# Side-chain replacements in a nanobody against a KTSC domain-containing protein

Our target was a KTSC domain-containing protein from Fusobacterium.

Target sequence: MILRKDNLDSSQIKDIEYNTENQTMIVRFQDRVLKSGIVRKGKRYLYKNVPQEIYEIIISAKTNPEFEFSHGKCFHKLVKIHEELFPCTKLD

Starting nanobody, numbered sequentially along the chain: QVQLVESGGGLVQPGGSLRLSCAASGRTDEFRTAIVQAWFRQAPGQGLEAVATIQRDDGRTYYADSVKGRFTISRDNSKNTLYLQMNSLRAEDTAVYYCAALSIERPGKFYWGQGTLVTVSS

The predicted pose of the binder on its target:
């Protein structure tokens, strides 16, 4: 089953997708709009071996003071700095 | 506050077996409630590699491709102990093996043991 949360209220993260069958989490970062008006699409990264519980904590981070109400800080603390535990592959 | 102590390392011939144990003491509740309990290894001059993990929620396990079918992670919550059964050992399994746990109470904190050396050599 694919779980998804799009357009997060985050300066860093745009979308998160989670596959409950293989425990992979895809994070898409926010786009950047150049002064010319050209949109550079945010990069996507796949994280392996991520417990679904961690995905659920990240998507609910806006109600959690332990992560300063931030999806980005939650993702950083639980997943990004633990790349040895959650191997990362750049998709774009 | 939580202390993790590995044991069971040593010298073994290729094809042999070892069973590593990781005993938690002190604040053992942080070990039992950890989102993930894991075994890592570090060979000389190399980075840390996650060897095997087990999740608290459904007990789901992950193994590095290099050890699948040879290593088995397990735990005994009544003893606050994590195990790694290592079979069909190879020279490339030589490393310091570390027990680790990812805390929920201190979000994002990893507790680490001191490591136990496994040497696979003739």

Every structure and outcome here was computed, and none was measured.

## 1. Q55L and Y62L

The predicted outcome of our first candidate, Q55L with Y62L, was a loss of binding to the target. In the binder's CDR2, Gln55 had hydrogen-bonded to target Gln23 and rested against target Pro51, while Tyr62 had leaned on target Asn49. With leucine at both positions, the nanobody could not be placed reliably, and we could not divide the blame. The starting sequence remained our working design.

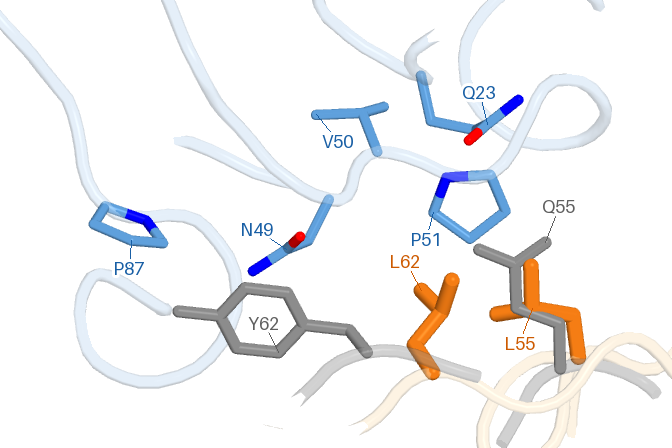
Q55L and Y62L near target Gln23, Asn49 and Pro51, with old side chains in gray, new ones in orange and target residues in blue. Throughout, dashed lines are the polar contacts of just the one model drawn; the text follows the consensus of the predictions, so the two can differ.

## 2. I35V

In this binder, I35V boosted predicted binding. Ile35, in CDR1, had touched target Pro51 and Ile54. Valine kept both partners and added target Glu53, while binder Leu102 picked up target Leu85. Valine is branched and nonpolar like isoleucine but one carbon smaller, so it may have let the loop settle more comfortably against the target helix. We carried I35V forward.

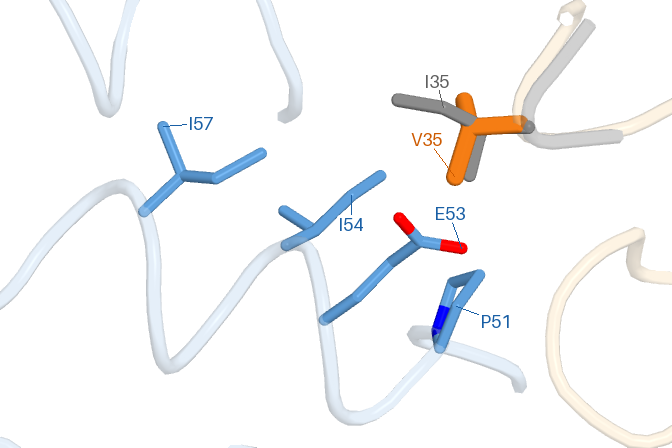
I35V beside target Pro51, Glu53, Ile54 and Ile57.

## 3. Q55L

On its own, Q55L was strongly unfavorable for predicted binding. Leucine lacked the amide through which Gln55 had bonded to target Gln23, and it brought a forked shape to the spot beside target Pro51. No trustworthy complex emerged, so we could not tell whether polarity or shape mattered more. We kept glutamine.

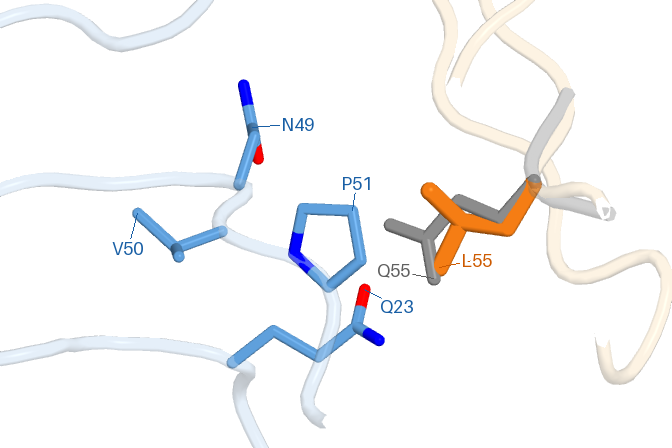
Q55L, laid onto the working design's pose, near target Gln23, Asn49, Val50 and Pro51.

## 4. R60H and Y62L

The candidate with R60H and Y62L, set against the working design, was predicted to be a far weaker binder. Arg60 had reached from CDR2 to hydrogen-bond with the backbone of target Thr20 and Glu21, lying against target Gln23, and binder Tyr62 had met target Asn49. Shortening both side chains may have removed too much support, but the binding geometry was uncertain and neither replacement was isolated. We kept neither.

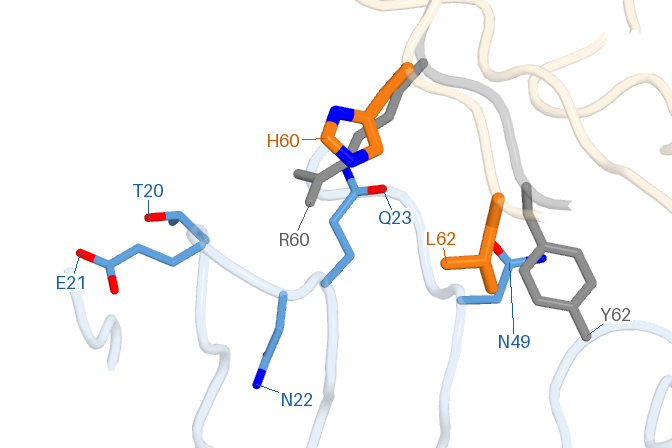
R60H and Y62L with target Thr20, Glu21, Gln23 and Asn49.

## 5. V35Y

For V35Y, the computed outcome was a large loss of binding. Recall that binder Val35 sat against target Pro51, Glu53 and Ile54. With tyrosine there, the nanobody found no convincing position. Valine had now outranked both isoleucine and tyrosine, which suggested that there was little spare room against this helix. Valine stayed.

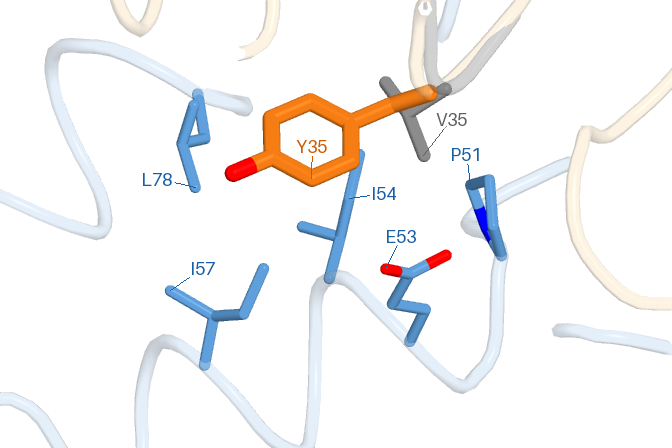
V35Y among target Pro51, Glu53, Ile54, Ile57 and Leu78.

## 6. Q55F and P107S

Together, Q55F and P107S sharply reduced predicted binding. These replacements involved separate patches: binder Gln55 had met target Gln23 and Pro51, whereas Pro107, in CDR3, had rested on target Phe67. One exchanged an amide for an aromatic ring, and the other a rigid ring for a small polar side chain. Without a dependable structure, the contacts offered no explanation, and we left both behind.

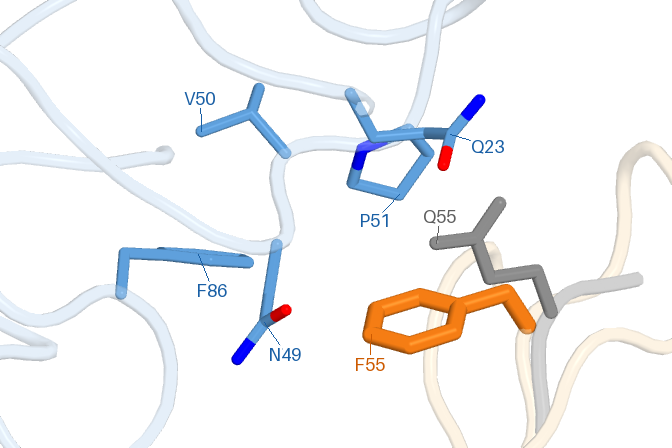
Q55F near target Gln23, Asn49, Val50, Pro51 and Phe86.

## 7. F110L

F110L was favorable for predicted binding. In CDR3, Phe110 had lain against target His82 and Leu85. Leucine held on to Leu85 and met target Glu84 in place of His82. This was a trade of partners, and a plausible reading was that a smaller, still hydrophobic side chain followed the contour of this target loop better than a flat ring. F110L joined I35V in the working design.

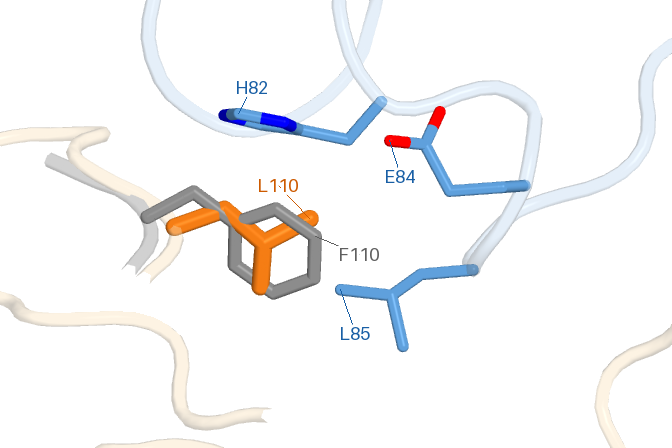
F110L against target His82, Glu84 and Leu85.

## 8. E105Y

Set against the working design, the E105Y candidate was modelled as a roughly equivalent binder. Glu105, in CDR3, had only grazed target Glu66, and tyrosine did the same. Binder Ile104 also lost contact with target Leu78. You might have expected a benefit from removing a negative charge near another, but this position seemed too peripheral to matter much. We kept glutamate.

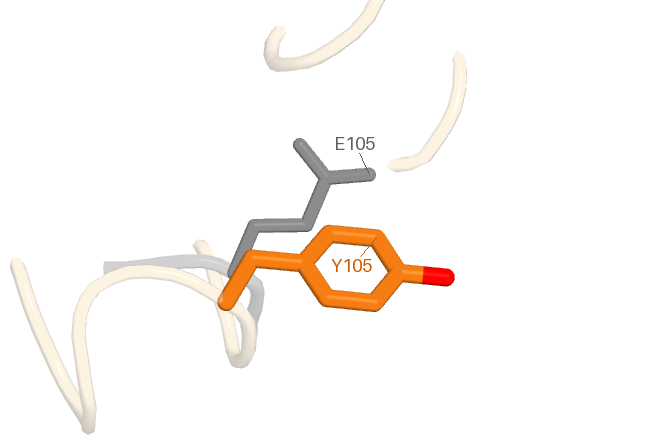
E105Y on the binder, with no target residue close enough to be drawn.

## 9. L110V

The outcome of L110V was a loss of predicted binding. Binder Leu110 had reached target Glu84 and Leu85, whereas valine merely brushed target His82 and was probably too short to span the gap. So the residue that had helped at position 35 did not suit position 110, where we retained leucine.

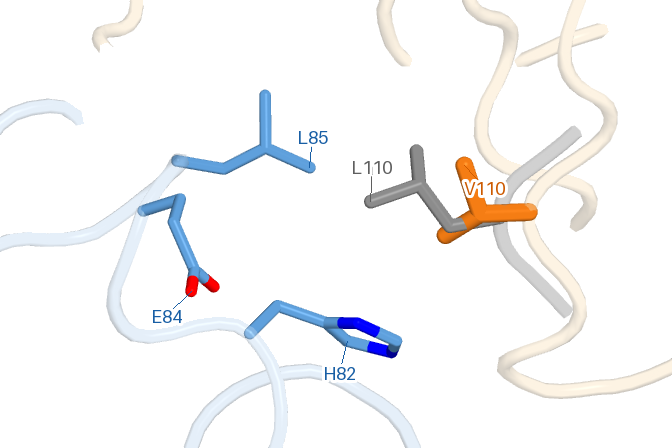
L110V beside target His82, Glu84 and Leu85.

## 10. R60K

In this binder, R60K did not appreciably alter predicted binding. Lysine preserved the positive charge and the contact with target Gln23, but gave up arginine's hydrogen bonds to the backbone of target Thr20 and Glu21. Elsewhere, binder Thr53 gained a hydrogen bond to target Asn49, and binder Ile104 left target Leu78. Those backbone bonds therefore looked dispensable, or at least replaceable. Arg60 remained.

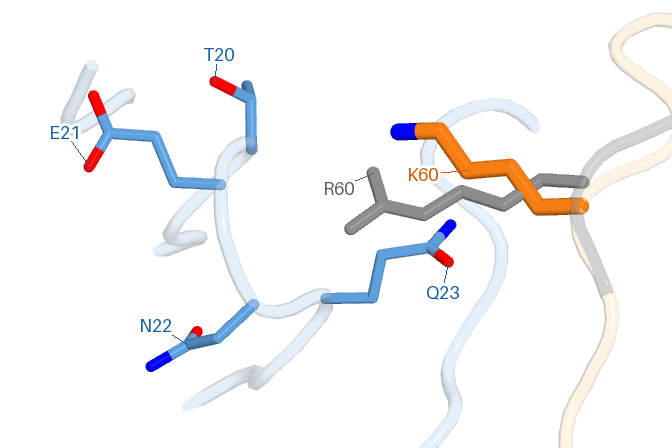
R60K alongside target Thr20, Glu21, Asn22 and Gln23.

## 11. A38Q and G108Y

The pairing of A38Q and G108Y was highly unfavorable for computed binding. In CDR1, Ala38 had scarcely reached target Leu85, and glutamine made fuller contact. In CDR3, Tyr108 lost glycine's backbone hydrogen bond to target His82, but bonded to target Glu66 and pressed against Glu66, Phe67 and Leu78. Meanwhile, binder Pro107 lost target Phe67, and binder Tyr62 moved from target Asn49 to Gln23.

Notice how little all that new contact told us about the ranking. The extra bulk may have strained the fit, though we could not say which replacement was responsible. Both were dropped.

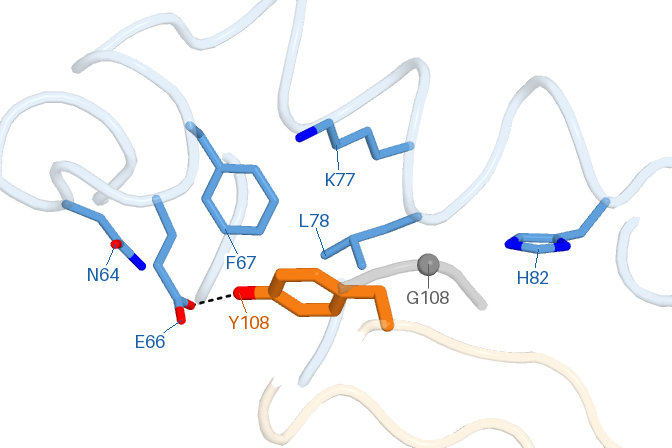
G108Y among target Glu66, Phe67, Leu78 and His82.

## 12. R60P

The R60P candidate was predicted to bind about as well as the working design. Proline still touched target Gln23, although the bonds to the backbone of target Thr20 and Glu21 disappeared. Binder Thr53 again bonded to target Asn49, perhaps in compensation. Binder Gln55 also lost its hydrogen bond to target Gln23, which suggested that this bond alone did not explain the earlier cost of Q55L. The working design was unchanged.

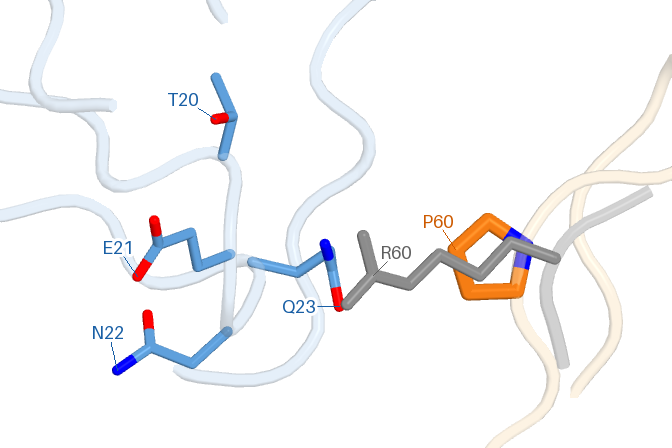
R60P next to target Thr20, Glu21, Asn22 and Gln23.

## 13. R56N and L102W

The modelled outcome of R56N with L102W was a steep loss of binding. Arg56, in CDR2, had formed a salt bridge with target Glu53, which the neutral asparagine hardly reached. Leu102, in CDR3, had nestled against target His82, Leu85 and Phe86. Tryptophan kept only Phe86 of these and met target Pro51 and Ile54.

The whole nanobody shifted as well. Its Val35 exchanged target Pro51 and Ile54 for Ile57, and its framework Phe40 exchanged target Glu84 for Asn49. The missing charge, the larger ring or both could have been responsible, and we took neither replacement forward.

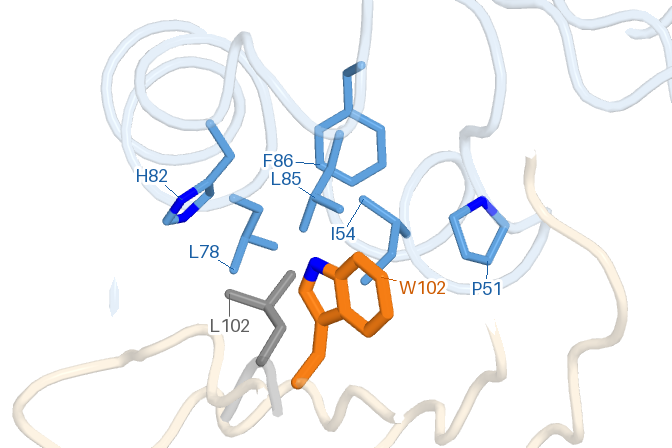
L102W amid target Pro51, Ile54, His82, Leu85 and Phe86.

## 14. R56S and R60D

In this binder, R56S with R60D greatly reduced predicted binding. The two arginines had supplied the salt bridge to target Glu53 and the bonds to the backbone of target Thr20 and Glu21. Making CDR2 more negative near these glutamates was plausibly costly, although there was no reliable complex to inspect. Both candidates lacking Arg56 had fared badly, but each carried a second replacement. The arginines stayed.

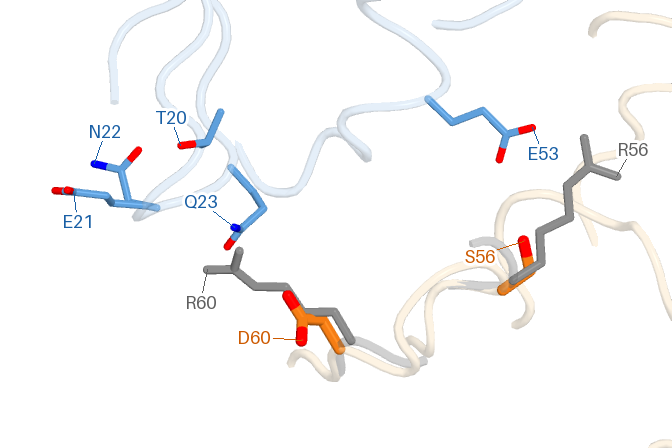
R60D and R56S with target Thr20, Glu21, Gln23 and Glu53.

## 15. Q55T and R60Y

Taken together, Q55T and R60Y were essentially neutral for predicted binding. Thr55 stayed against target Pro51 without glutamine's hydrogen bond to target Gln23. Tyr60 gave up arginine's backbone bonds, but both touched Gln23 and hydrogen-bonded to it, perhaps taking over that role. Binder Val36 gained target Phe86, while binder Ile104 lost target Leu78. The exchanges appeared to balance, and the working design stood.

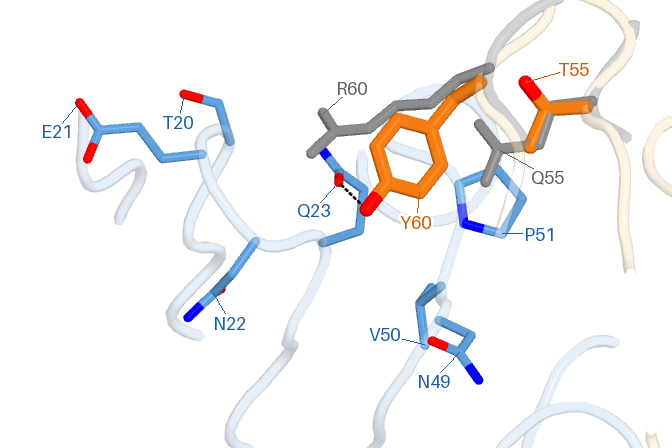
R60Y and Q55T near target Thr20, Glu21, Gln23, Asn49 and Pro51.

## 16. D57N

Compared with the working design, the D57N candidate was an about equal binder in the prediction. Asp57, in CDR2, had placed its negative charge close to target Glu53, and asparagine turned that encounter into a hydrogen bond. On paper this looked helpful, so the contacts did not explain the flat result. We retained aspartate.

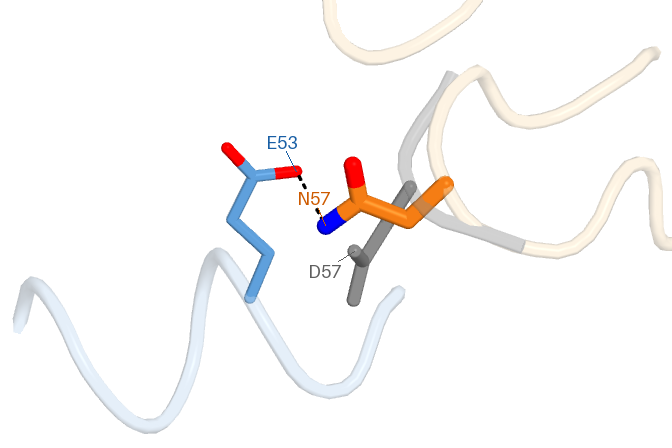
D57N facing target Glu53.

## 17. L110W

The outcome of L110W was a large loss of predicted binding. Where binder Leu110 had fitted against target Glu84 and Leu85, tryptophan yielded no credible arrangement of the two proteins. Leucine had now outranked the smaller valine and the larger phenylalanine and tryptophan. That pointed to a preference for an intermediate size, and leucine stayed.

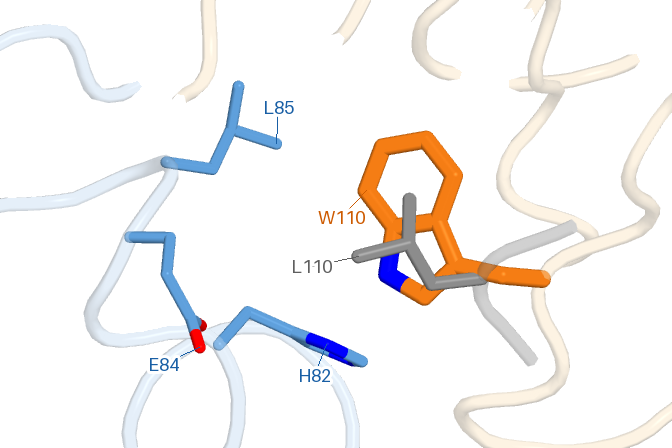
L110W near target His82, Glu84 and Leu85.

## 18. Q55F and P107G

Together, Q55F and P107G boosted predicted binding. Phe55 gave up glutamine's hydrogen bond but spread across target Gln23, Asn49, Val50 and Pro51. Gly107 traded proline's contact with target Phe67 for a backbone hydrogen bond to target Glu66. Binder Val36 and Asp57 gained contacts with target Phe86 and Glu53, respectively. There were losses too: binder Val35 left target Pro51, and hydrogen bonds from binder Arg60 to target Glu21 and from binder Gly108 to target His82 disappeared.

Now remember that the same phenylalanine had fared very badly alongside P107S. Glycine may have allowed a loop shape that serine could not, but the working design had also acquired F110L in between. Neither replacement could take the credit alone, and we carried both forward.

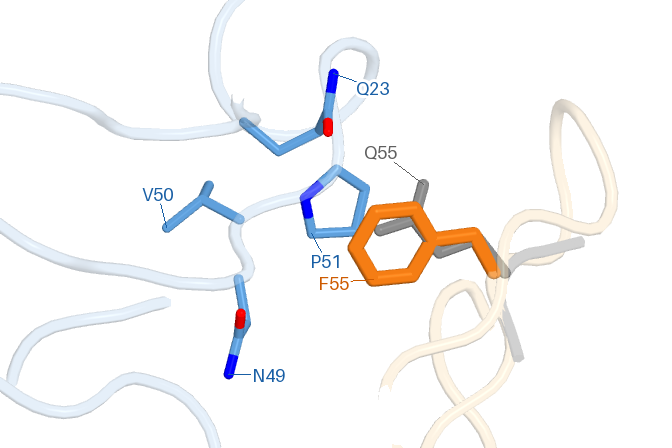
Q55F beside target Gln23, Asn49, Val50 and Pro51.

## 19. L102M

L102M was unfavorable for predicted binding. Methionine kept leucine's contacts with target His82 and Phe86 but missed Leu85. Binder Val36, Phe55 and Trp112 also lost their respective contacts with target Phe86, Gln23 and Glu84. Hydrogen bonds gained from binder Arg60 to target Gln23 and from binder Gly108 to target His82 apparently did not make up for this. Leucine's branched shape probably suited the patch better, and we kept it.

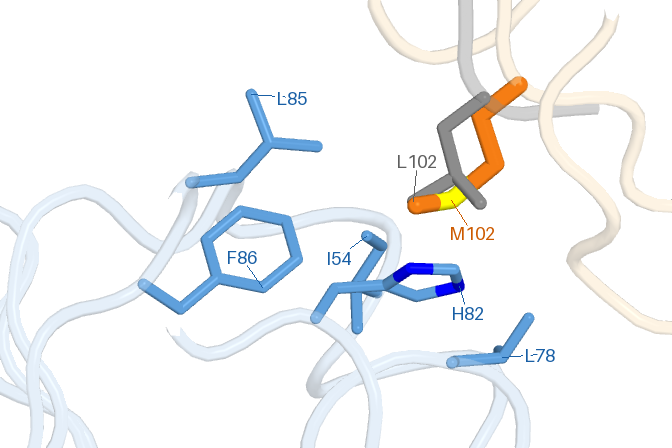
L102M among target Ile54, Leu78, His82, Leu85 and Phe86.

## What this target wanted from a binder

The best design of the series was candidate 18, carrying I35V, Q55F, P107G and F110L. Its interface was confidently modelled, and its predicted binding ranked far above the start.

Final sequence: QVQLVESGGGLVQPGGSLRLSCAASGRTDEFRTAVVQAWFRQAPGQGLEAVATIFRDDGRTYYADSVKGRFTISRDNSKNTLYLQMNSLRAEDTAVYYCAALSIERGGKLYWGQGTLVTVSS

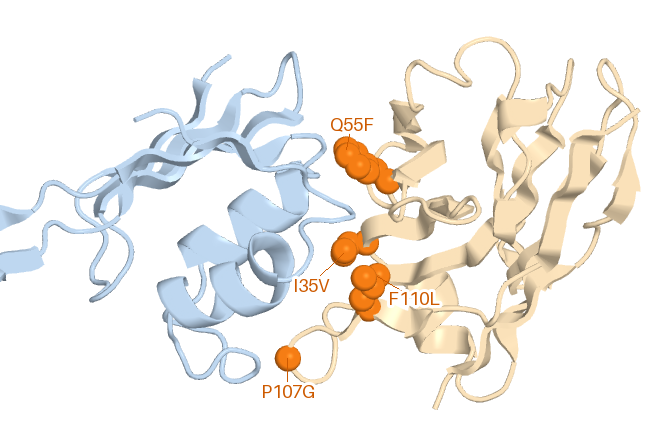
The whole final complex, with the target in pale blue, the binder in pale orange and the side chains that differ from the start as orange spheres.

So what did the predictions favor? First, they favored nonpolar side chains of closely matched size. A small valine at binder position 35 suited the helix at target Glu53 and Ile54, and leucines at 102 and 110 suited the target loop from His82 to Phe86. Around them, binder Val36 met target Pro51 and Phe86, binder Ile104 met target Ile57 and Leu78, and framework Phe40 and Trp112 met target Glu84, although those four were never varied.

Second, they favored phenylalanine at binder position 55, across target Gln23 and Asn49 to Pro51, in combination with glycine at 107, whose backbone bonded to target Glu66. They also supported keeping binder Arg56 opposite target Glu53, and binder Tyr62 against target Gln23 and Asn49, though that evidence came only from paired replacements. Binder position 60 was more forgiving, accepting lysine or proline, while 57 tolerated asparagine and 105 tolerated tyrosine.

Finally, the predictions argued against bulky aromatics at binder positions 35 and 110, a short side chain at 110, leucine at 55, methionine at 102, and enlarging 38 and 108 together. On this target, an added hydrogen bond did not reliably improve predicted binding, and the clearest single gains came from adjusting the size of a hydrophobic side chain.